The binder in this study covers a patch of β-strands and neighboring loops on a jacalin-type lectin domain-containing protein from Petromyces alliaceus. The patch offers aromatic side chains, several positive charges and the exposed backbone of a strand edge. All structures and outcomes here come from computer prediction, and none has been measured in the laboratory.

Target sequence: MTAQTSLYFGDMIGGSTGTHHDLWDTNNNKPLTNLDLWYSEVTLQGKNYTILRGISVRWGTGPNDQKSAGHVTTYEAEPRTLRSSYSFATGEYIDWMDVYGANNGRADSLRFKASHFFAAGGSGGDKGVQLKDGKRRVLVGFRVRAGSDIDALGGVFV

Starting design, an 81-residue minibinder: MPTLAEELVDRAEALGGSIQALQADDDGNLVVLVATSDPSAAPISRLLIQPNVPDFTDEEERELWDEIQALKRERRARRAQ

Backbone model:
């Protein structure tokens, strides 16, 4: 068994600012059990946009079985920063995943279909298809660029 | 007859907000999160669409989000004229 033969990297969608984070179990490539995504409206030059703020992934129940990037928060601290969650069943395939963003901007939204449909975020940017080879895959995490917000996002699959 | 995307955007605008998230639950309902910018209102409203919506193919679900986002951009542009 070789771990590297099963990894598929979706394109990084978004801008080049922020710092890079490998939000996946790099030791064992375990499938995700949970995903949390934070997003909020911001005002830039008098216009309102919804941007991705933070992301958290989990592949187990222990304190070291998770990673986060960007701005992760609570309703009590920031009621206007929204959170969407997805819980994955064992062996659940991703049928498709898209990240929207612009290379001179940010990642704006994430959508996918597994057993259920998930979509969250703003209407900006261009569609970045994550699974381009026509194969369903299991999500293990994301490659992320982040600072105070999510600057770029790309899926990591097996 | 309006598409599902048009109906959802219309209902969100009637609440004074915009669609920010879309997710199916375990019962087959479509949960739509609508955020409002009005500081005097609750920041989130939920729309729950009952499961009498036909099963979507993967492509139809993917197109639903695309259509919703396109409608949001289109209507925002018309209001700015």
């Amino acid at each position: 068994m070789t771990a590297q033969t099963s990894l598929y990297f979706g394109d990084m969608i978004g801008g080049s600012t922020g710092t890079h984070h490998d939000l996946w179990d790099t030791n064992n490539n375990k499938p995700l059990t949970n995903l949390d995504l934070w997003y909020s409206e911001v005002t830039l030059q008098g216009k309102n946009y919804t941007i991705l703020r933070g992301i958290s992934v989990r592949w187990g129940t222990g304190p070291n079985d998770q990673k986060s990037a960007g701005h992760v928060t609570t309703y009590e601290a920031e009621p206007r920063t929204l959170r969407s969650s997805y819980s994955f069943a064992t062996g659940e395939y991703i049928d498709w995943m898209d990240v929207y963003g612009a290379n001179n901007g940010r990642a704006d939204s994430l959508r996918f279909k597994a057993s259920h449909f998930f979509a969250a975020g703003g209407s900006g940017g261009d569609k970045g298809v994550q699974l381009k080879d026509g194969k369903r895959r299991v999500l293990v995490g994301f490659r992320v660029r982040a600072g105070s917000d999510i600057d770029a996002l790309g899926g990591v699959f097996v | 007859m309006p598409t599902l995307a048009e109906e959802l955007v219309d209902r969100a605008e009637a609440l004074g907000g915009s669609i920010q998230a879309l997710q199916a639950d375990d019962d087959g309902n479509l949960v739509v999160l609508v955020a409002t910018s009005d500081p005097s209102a609750a920041p989130i409203s939920r729309l729950l669409i009952q499961p009498n919506v036909p099963d979507f193919t993967d492509e139809e679900e993917r197109e639903l989000w695309d259509e919703i986002q396109a409608l949001k951009r289109e209507r925002r542009a018309r209001r700015a004229q």

The binder's first strand pairs with the target's F117–G121 stretch. Its second helix lies alongside, reaching from target K113 to S123, and a binder loop meets target R80. Each round makes one swap in the running best, initially this design, and is compared with it.

The opening swap, A21G, is computed to be unfavorable. Binder A21, in the first strand, rests against target A120, and with glycine the complex can no longer be placed reliably. Losing the methyl group and loosening the backbone may both undermine strand pairing.

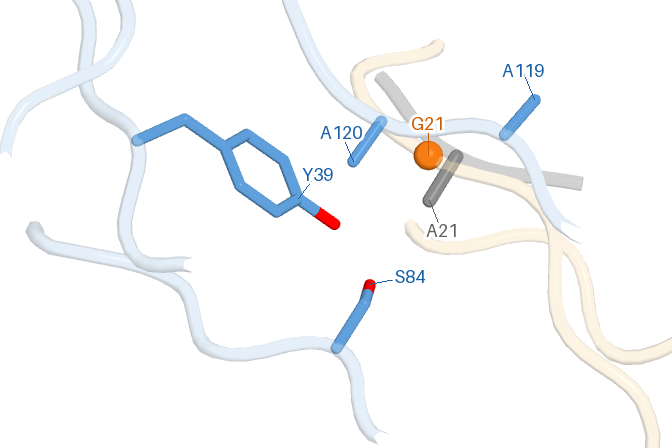
A21G near target Y39, S84, A119 and A120, with the old side chain in gray, the new one in orange and target residues in blue. The close-ups each come from a single predicted structure, whose polar contacts are dashed; a bond that most other predictions lack is treated as absent in the text.

R62Q, in the second helix, is also computed to be unfavorable. The arginine lies against target W96 and R111 and forms a salt bridge with target D98. Glutamine leaves the binding mode uncertain, which suggests that arginine's reach and charge outweigh any repulsion from R111.

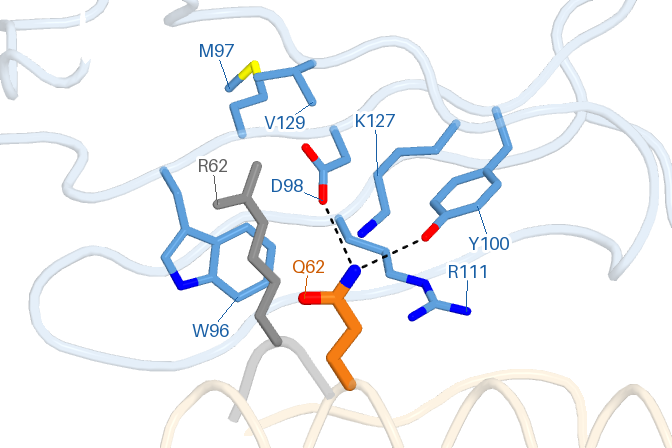
R62Q beside target W96, D98, Y100 and R111.

In the third strand, I44L is computed to be neutral. Isoleucine touches target L82, whereas leucine finds no lasting partner on the target. That particular hydrophobic contact seems to contribute little.

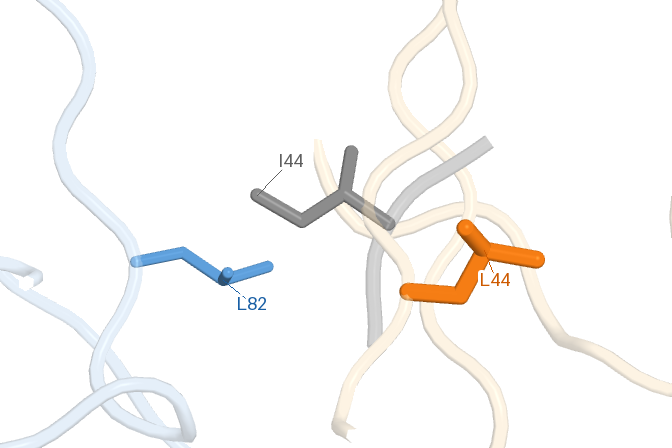
I44L beside target L82.

The next round, K72N, is computed to be unfavorable. This second-helix lysine only grazes target G121 and S123, yet asparagine leaves no dependable model of the complex. Such light contacts do not explain the result, though asparagine's poorer fit to helices may contribute.

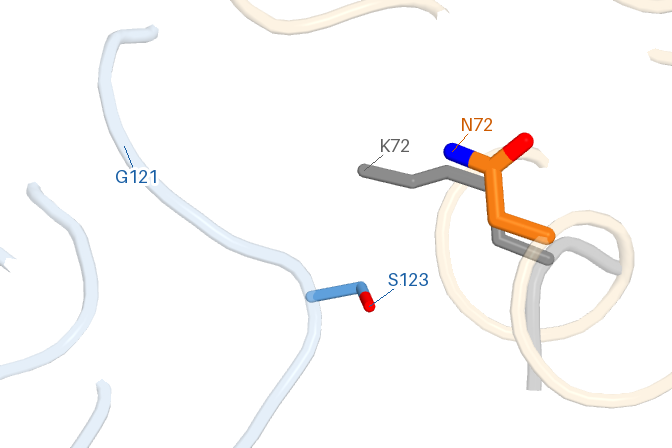
K72N near target G121 and S123.

For Q20M, in the first strand, the computed effect is neutral. Methionine keeps glutamine's packing against target Y39, T50 and L82 and the backbone hydrogen bond to target G121. The side-chain bond to T50 disappears, as does one from binder Q69 to target G122, at no apparent net cost.

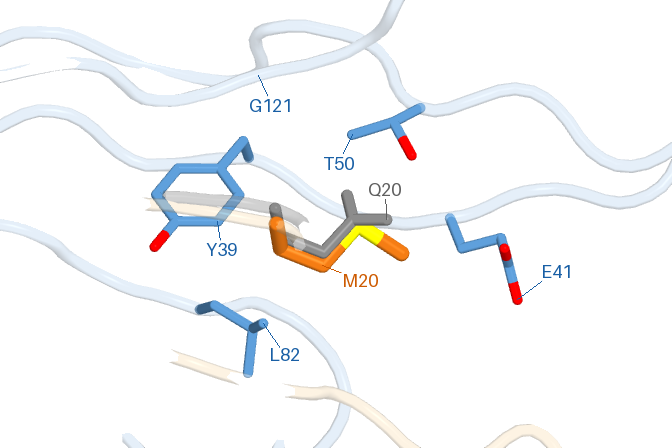
Q20M among target Y39, T50, L82 and G121.

At the same position, Q20A is computed to be strongly favorable, and it becomes the running best. Alanine gives up target L82 and the hydrogen bond to T50, but still touches Y39 and T50 and pairs with G121. Binder A21 now reaches target Y39, while binder S37 meets target E41 and hydrogen-bonds to T43. Since the long methionine brought no gain, the likely benefit is that a small side chain lets the surfaces settle closer.

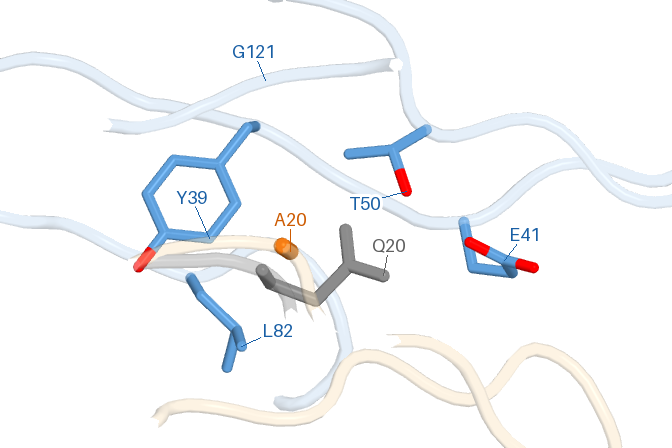
Q20A among target Y39, E41, T50, L82 and G121.

R73H is computed to be probably unfavorable. In the second helix, arginine lies along target S123 and hydrogen-bonds to its backbone, while the shorter histidine merely brushes it. Binder Q69 shifts its bonds from target G121 and G122 to S123, so the helix may hold this loop less securely.

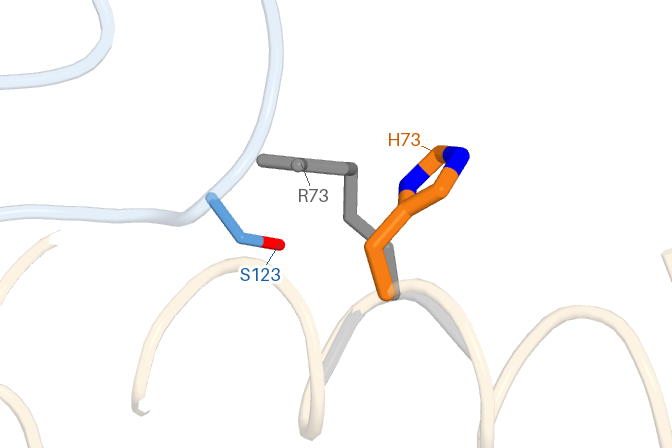
R73H beside target S123.

One helical turn earlier, Q69G is computed to be strongly unfavorable. The glutamine hydrogen-bonds to the backbone of target G121 and G122 and leans on S123. With glycine, no trustworthy arrangement of the complex emerges, plausibly because those bonds vanish and the helix becomes more flexible.

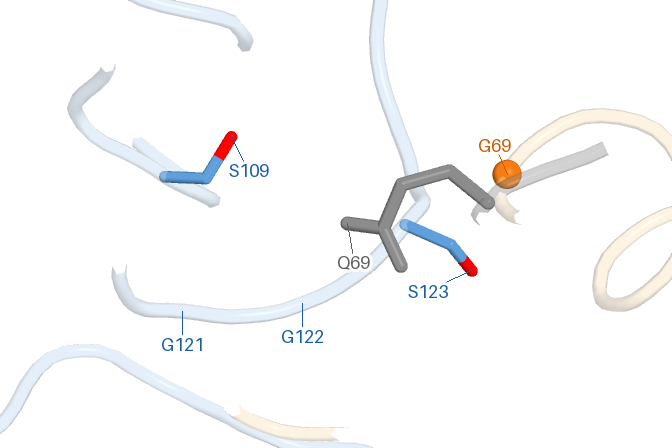
Q69G near target S109, G121, G122 and S123.

Back in the first strand, A21E is computed to be strongly unfavorable. Alanine now sits between target Y39 and A120, and glutamate leaves the binder's position unresolved. Together with the glycine result, this suggests a snug site that takes a methyl group but cannot house a larger, charged side chain.

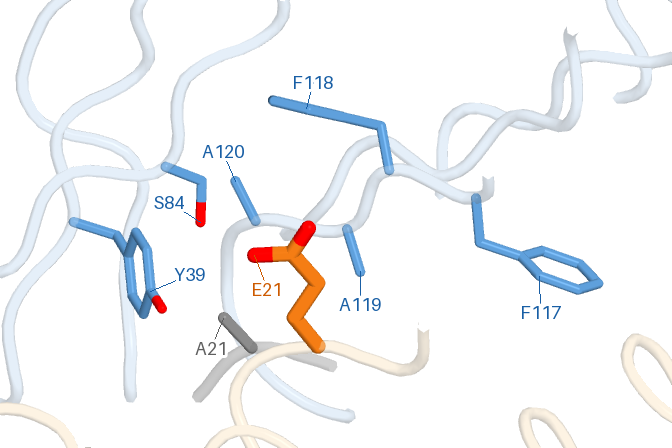
A21E among target Y39, S84, F118 and A120.

Further along that strand, A24E is computed to be favorable and is carried forward. Alanine offered only a backbone bond to target F117. Glutamate keeps it, adds a hydrogen bond to the F117 backbone, lies against target H116 and F117, and forms a salt bridge with target K113. This charge pairing appears to outweigh the loss of bonds from binder D26 to target H116 and from binder R62 to target D98 and R111.

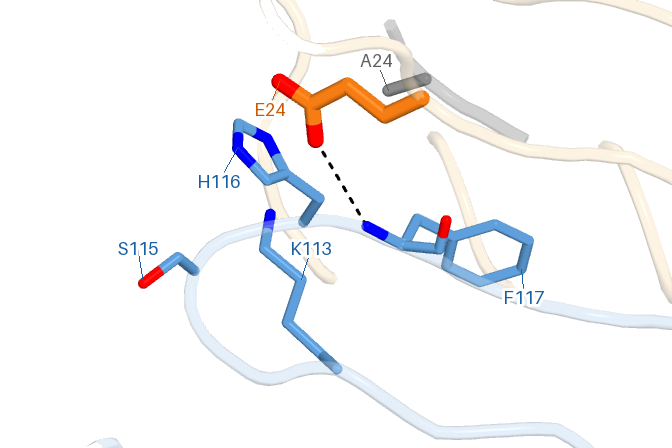
A24E beside target K113, S115, H116 and F117.

The loop swap S37T is computed to be neutral. Threonine stays against target E41 and gains V42 but loses serine's hydrogen bond to T43, and binder S18 lets go of E41. Added packing may offset the lost polar contacts, and serine stays.

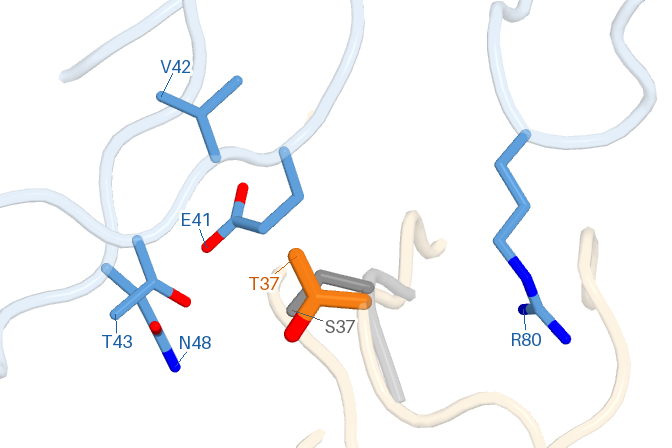
S37T near target E41, V42 and T43.

With I44Y, the change is computed to be favorable, giving a new running best. Tyrosine keeps isoleucine's contact with target L82 and extends to target Y75. Binder D26 also regains its bond to target H116, and binder S37 picks up target V42. The ring probably helps by spanning surface that neither isoleucine nor leucine covers.

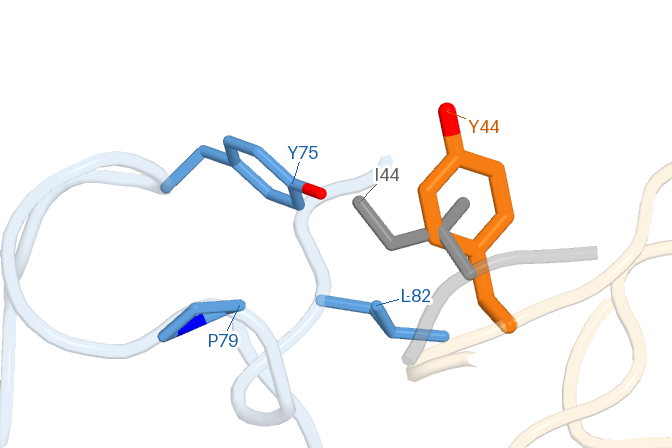
I44Y beside target Y75, P79 and L82.

Near the binder's N-terminus, T3S is computed to be neutral. Neither threonine nor serine engages the target consistently, as might be expected away from the interface.

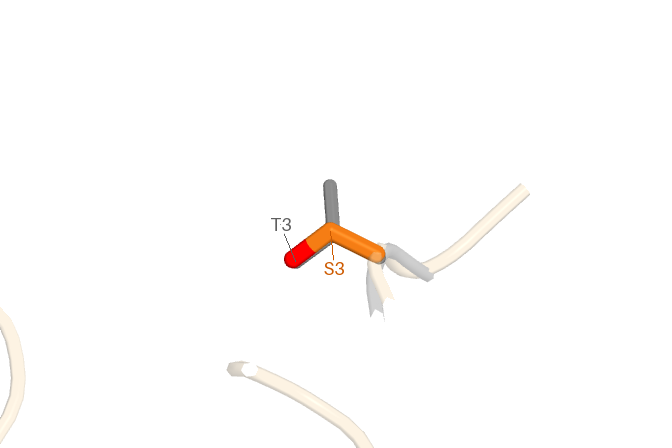
T3S, with no target residue close enough to be drawn.

L33P, in the second strand, is computed to be strongly unfavorable. Leucine only skims target Y39 and S84, and proline does likewise, also brushing L82. Binder E24, however, loses its salt bridge to target K113, its contact with H116 and its added bond to F117. Proline lacks a backbone NH, so it may distort the binder's sheet and displace the first strand.

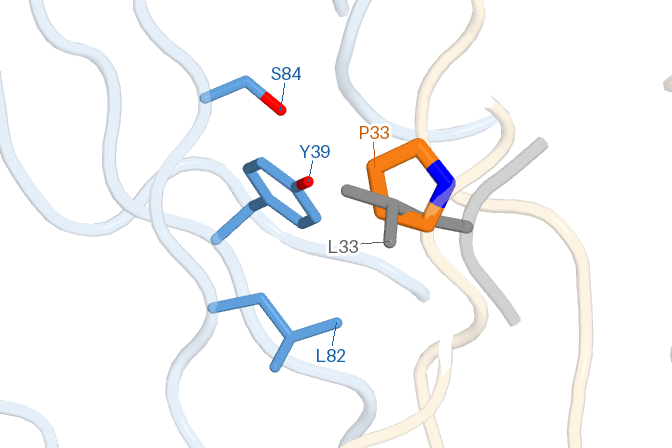
L33P near target Y39, L82 and S84.

The computed outcome of T36S is neutral. Threonine in this loop hydrogen-bonds to target R80, and serine does so through its backbone, while binder A42 loses its own bond to R80. Other backbone groups in the loop probably suffice to hold the arginine.

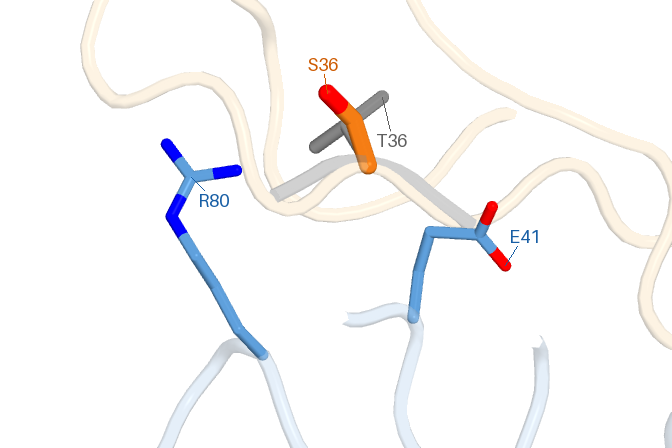
T36S near target E41 and R80.

Tried again with binder Y44 in place, S37T is once more computed to be neutral. Serine already touches target E41 and V42, so threonine keeps those contacts and gives up the bond to T43. That bond seems dispensable.

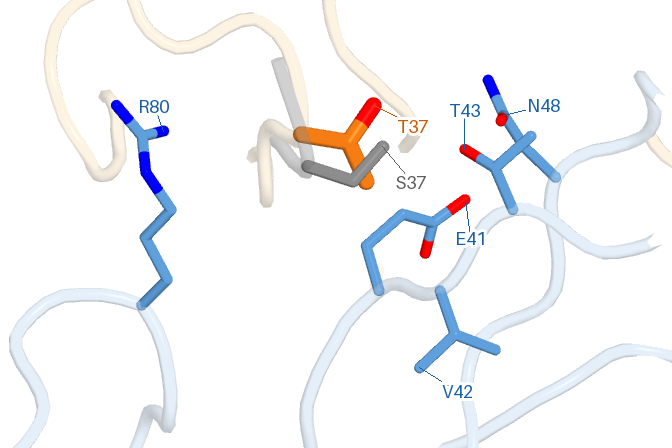
S37T near target E41, V42, T43 and R80.

The best design overall carries Q20A, A24E and I44Y. Its predicted binding is far better than that of the starting design, and its interface is modelled with confidence.

Final design: MPTLAEELVDRAEALGGSIAALQEDDDGNLVVLVATSDPSAAPYSRLLIQPNVPDFTDEEERELWDEIQALKRERRARRAQ

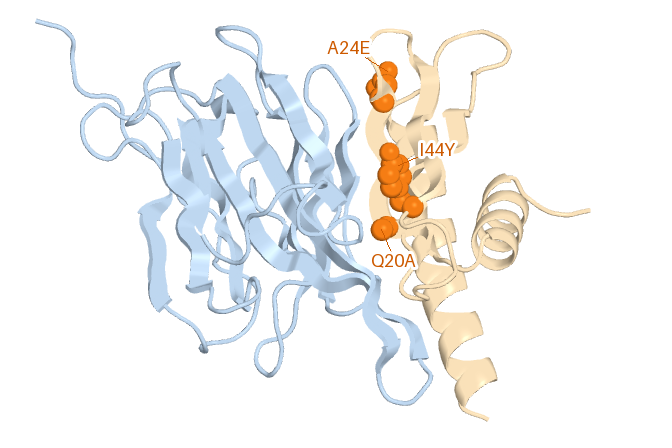
The final complex, with the target in pale blue, the binder in pale orange and the side chains that differ from the start as orange spheres.

Against this target, the predictions favor an intact binder strand paired with the backbone of target F117, A119 and G121. Binder positions 20 and 21 do best with alanine, fitting closely against target Y39, T50 and A120. Glutamate suits binder position 24, where it can reach target K113, and tyrosine suits position 44, across target Y75 and L82. The binder loop that bonds to target R80 tolerates exchanges of serine and threonine at positions 36 and 37.

On the second helix, the predictions favor long polar side chains: R62 by target W96 and R111, and Q69, K72 and probably R73 along the target's G121–S123 loop. Binder W65 covers target F117, A119 and A120, although it was never varied. The choices they disfavor are shorter replacements at the tested helix positions, glycine or glutamate at position 21, and proline at position 33 in the supporting strand.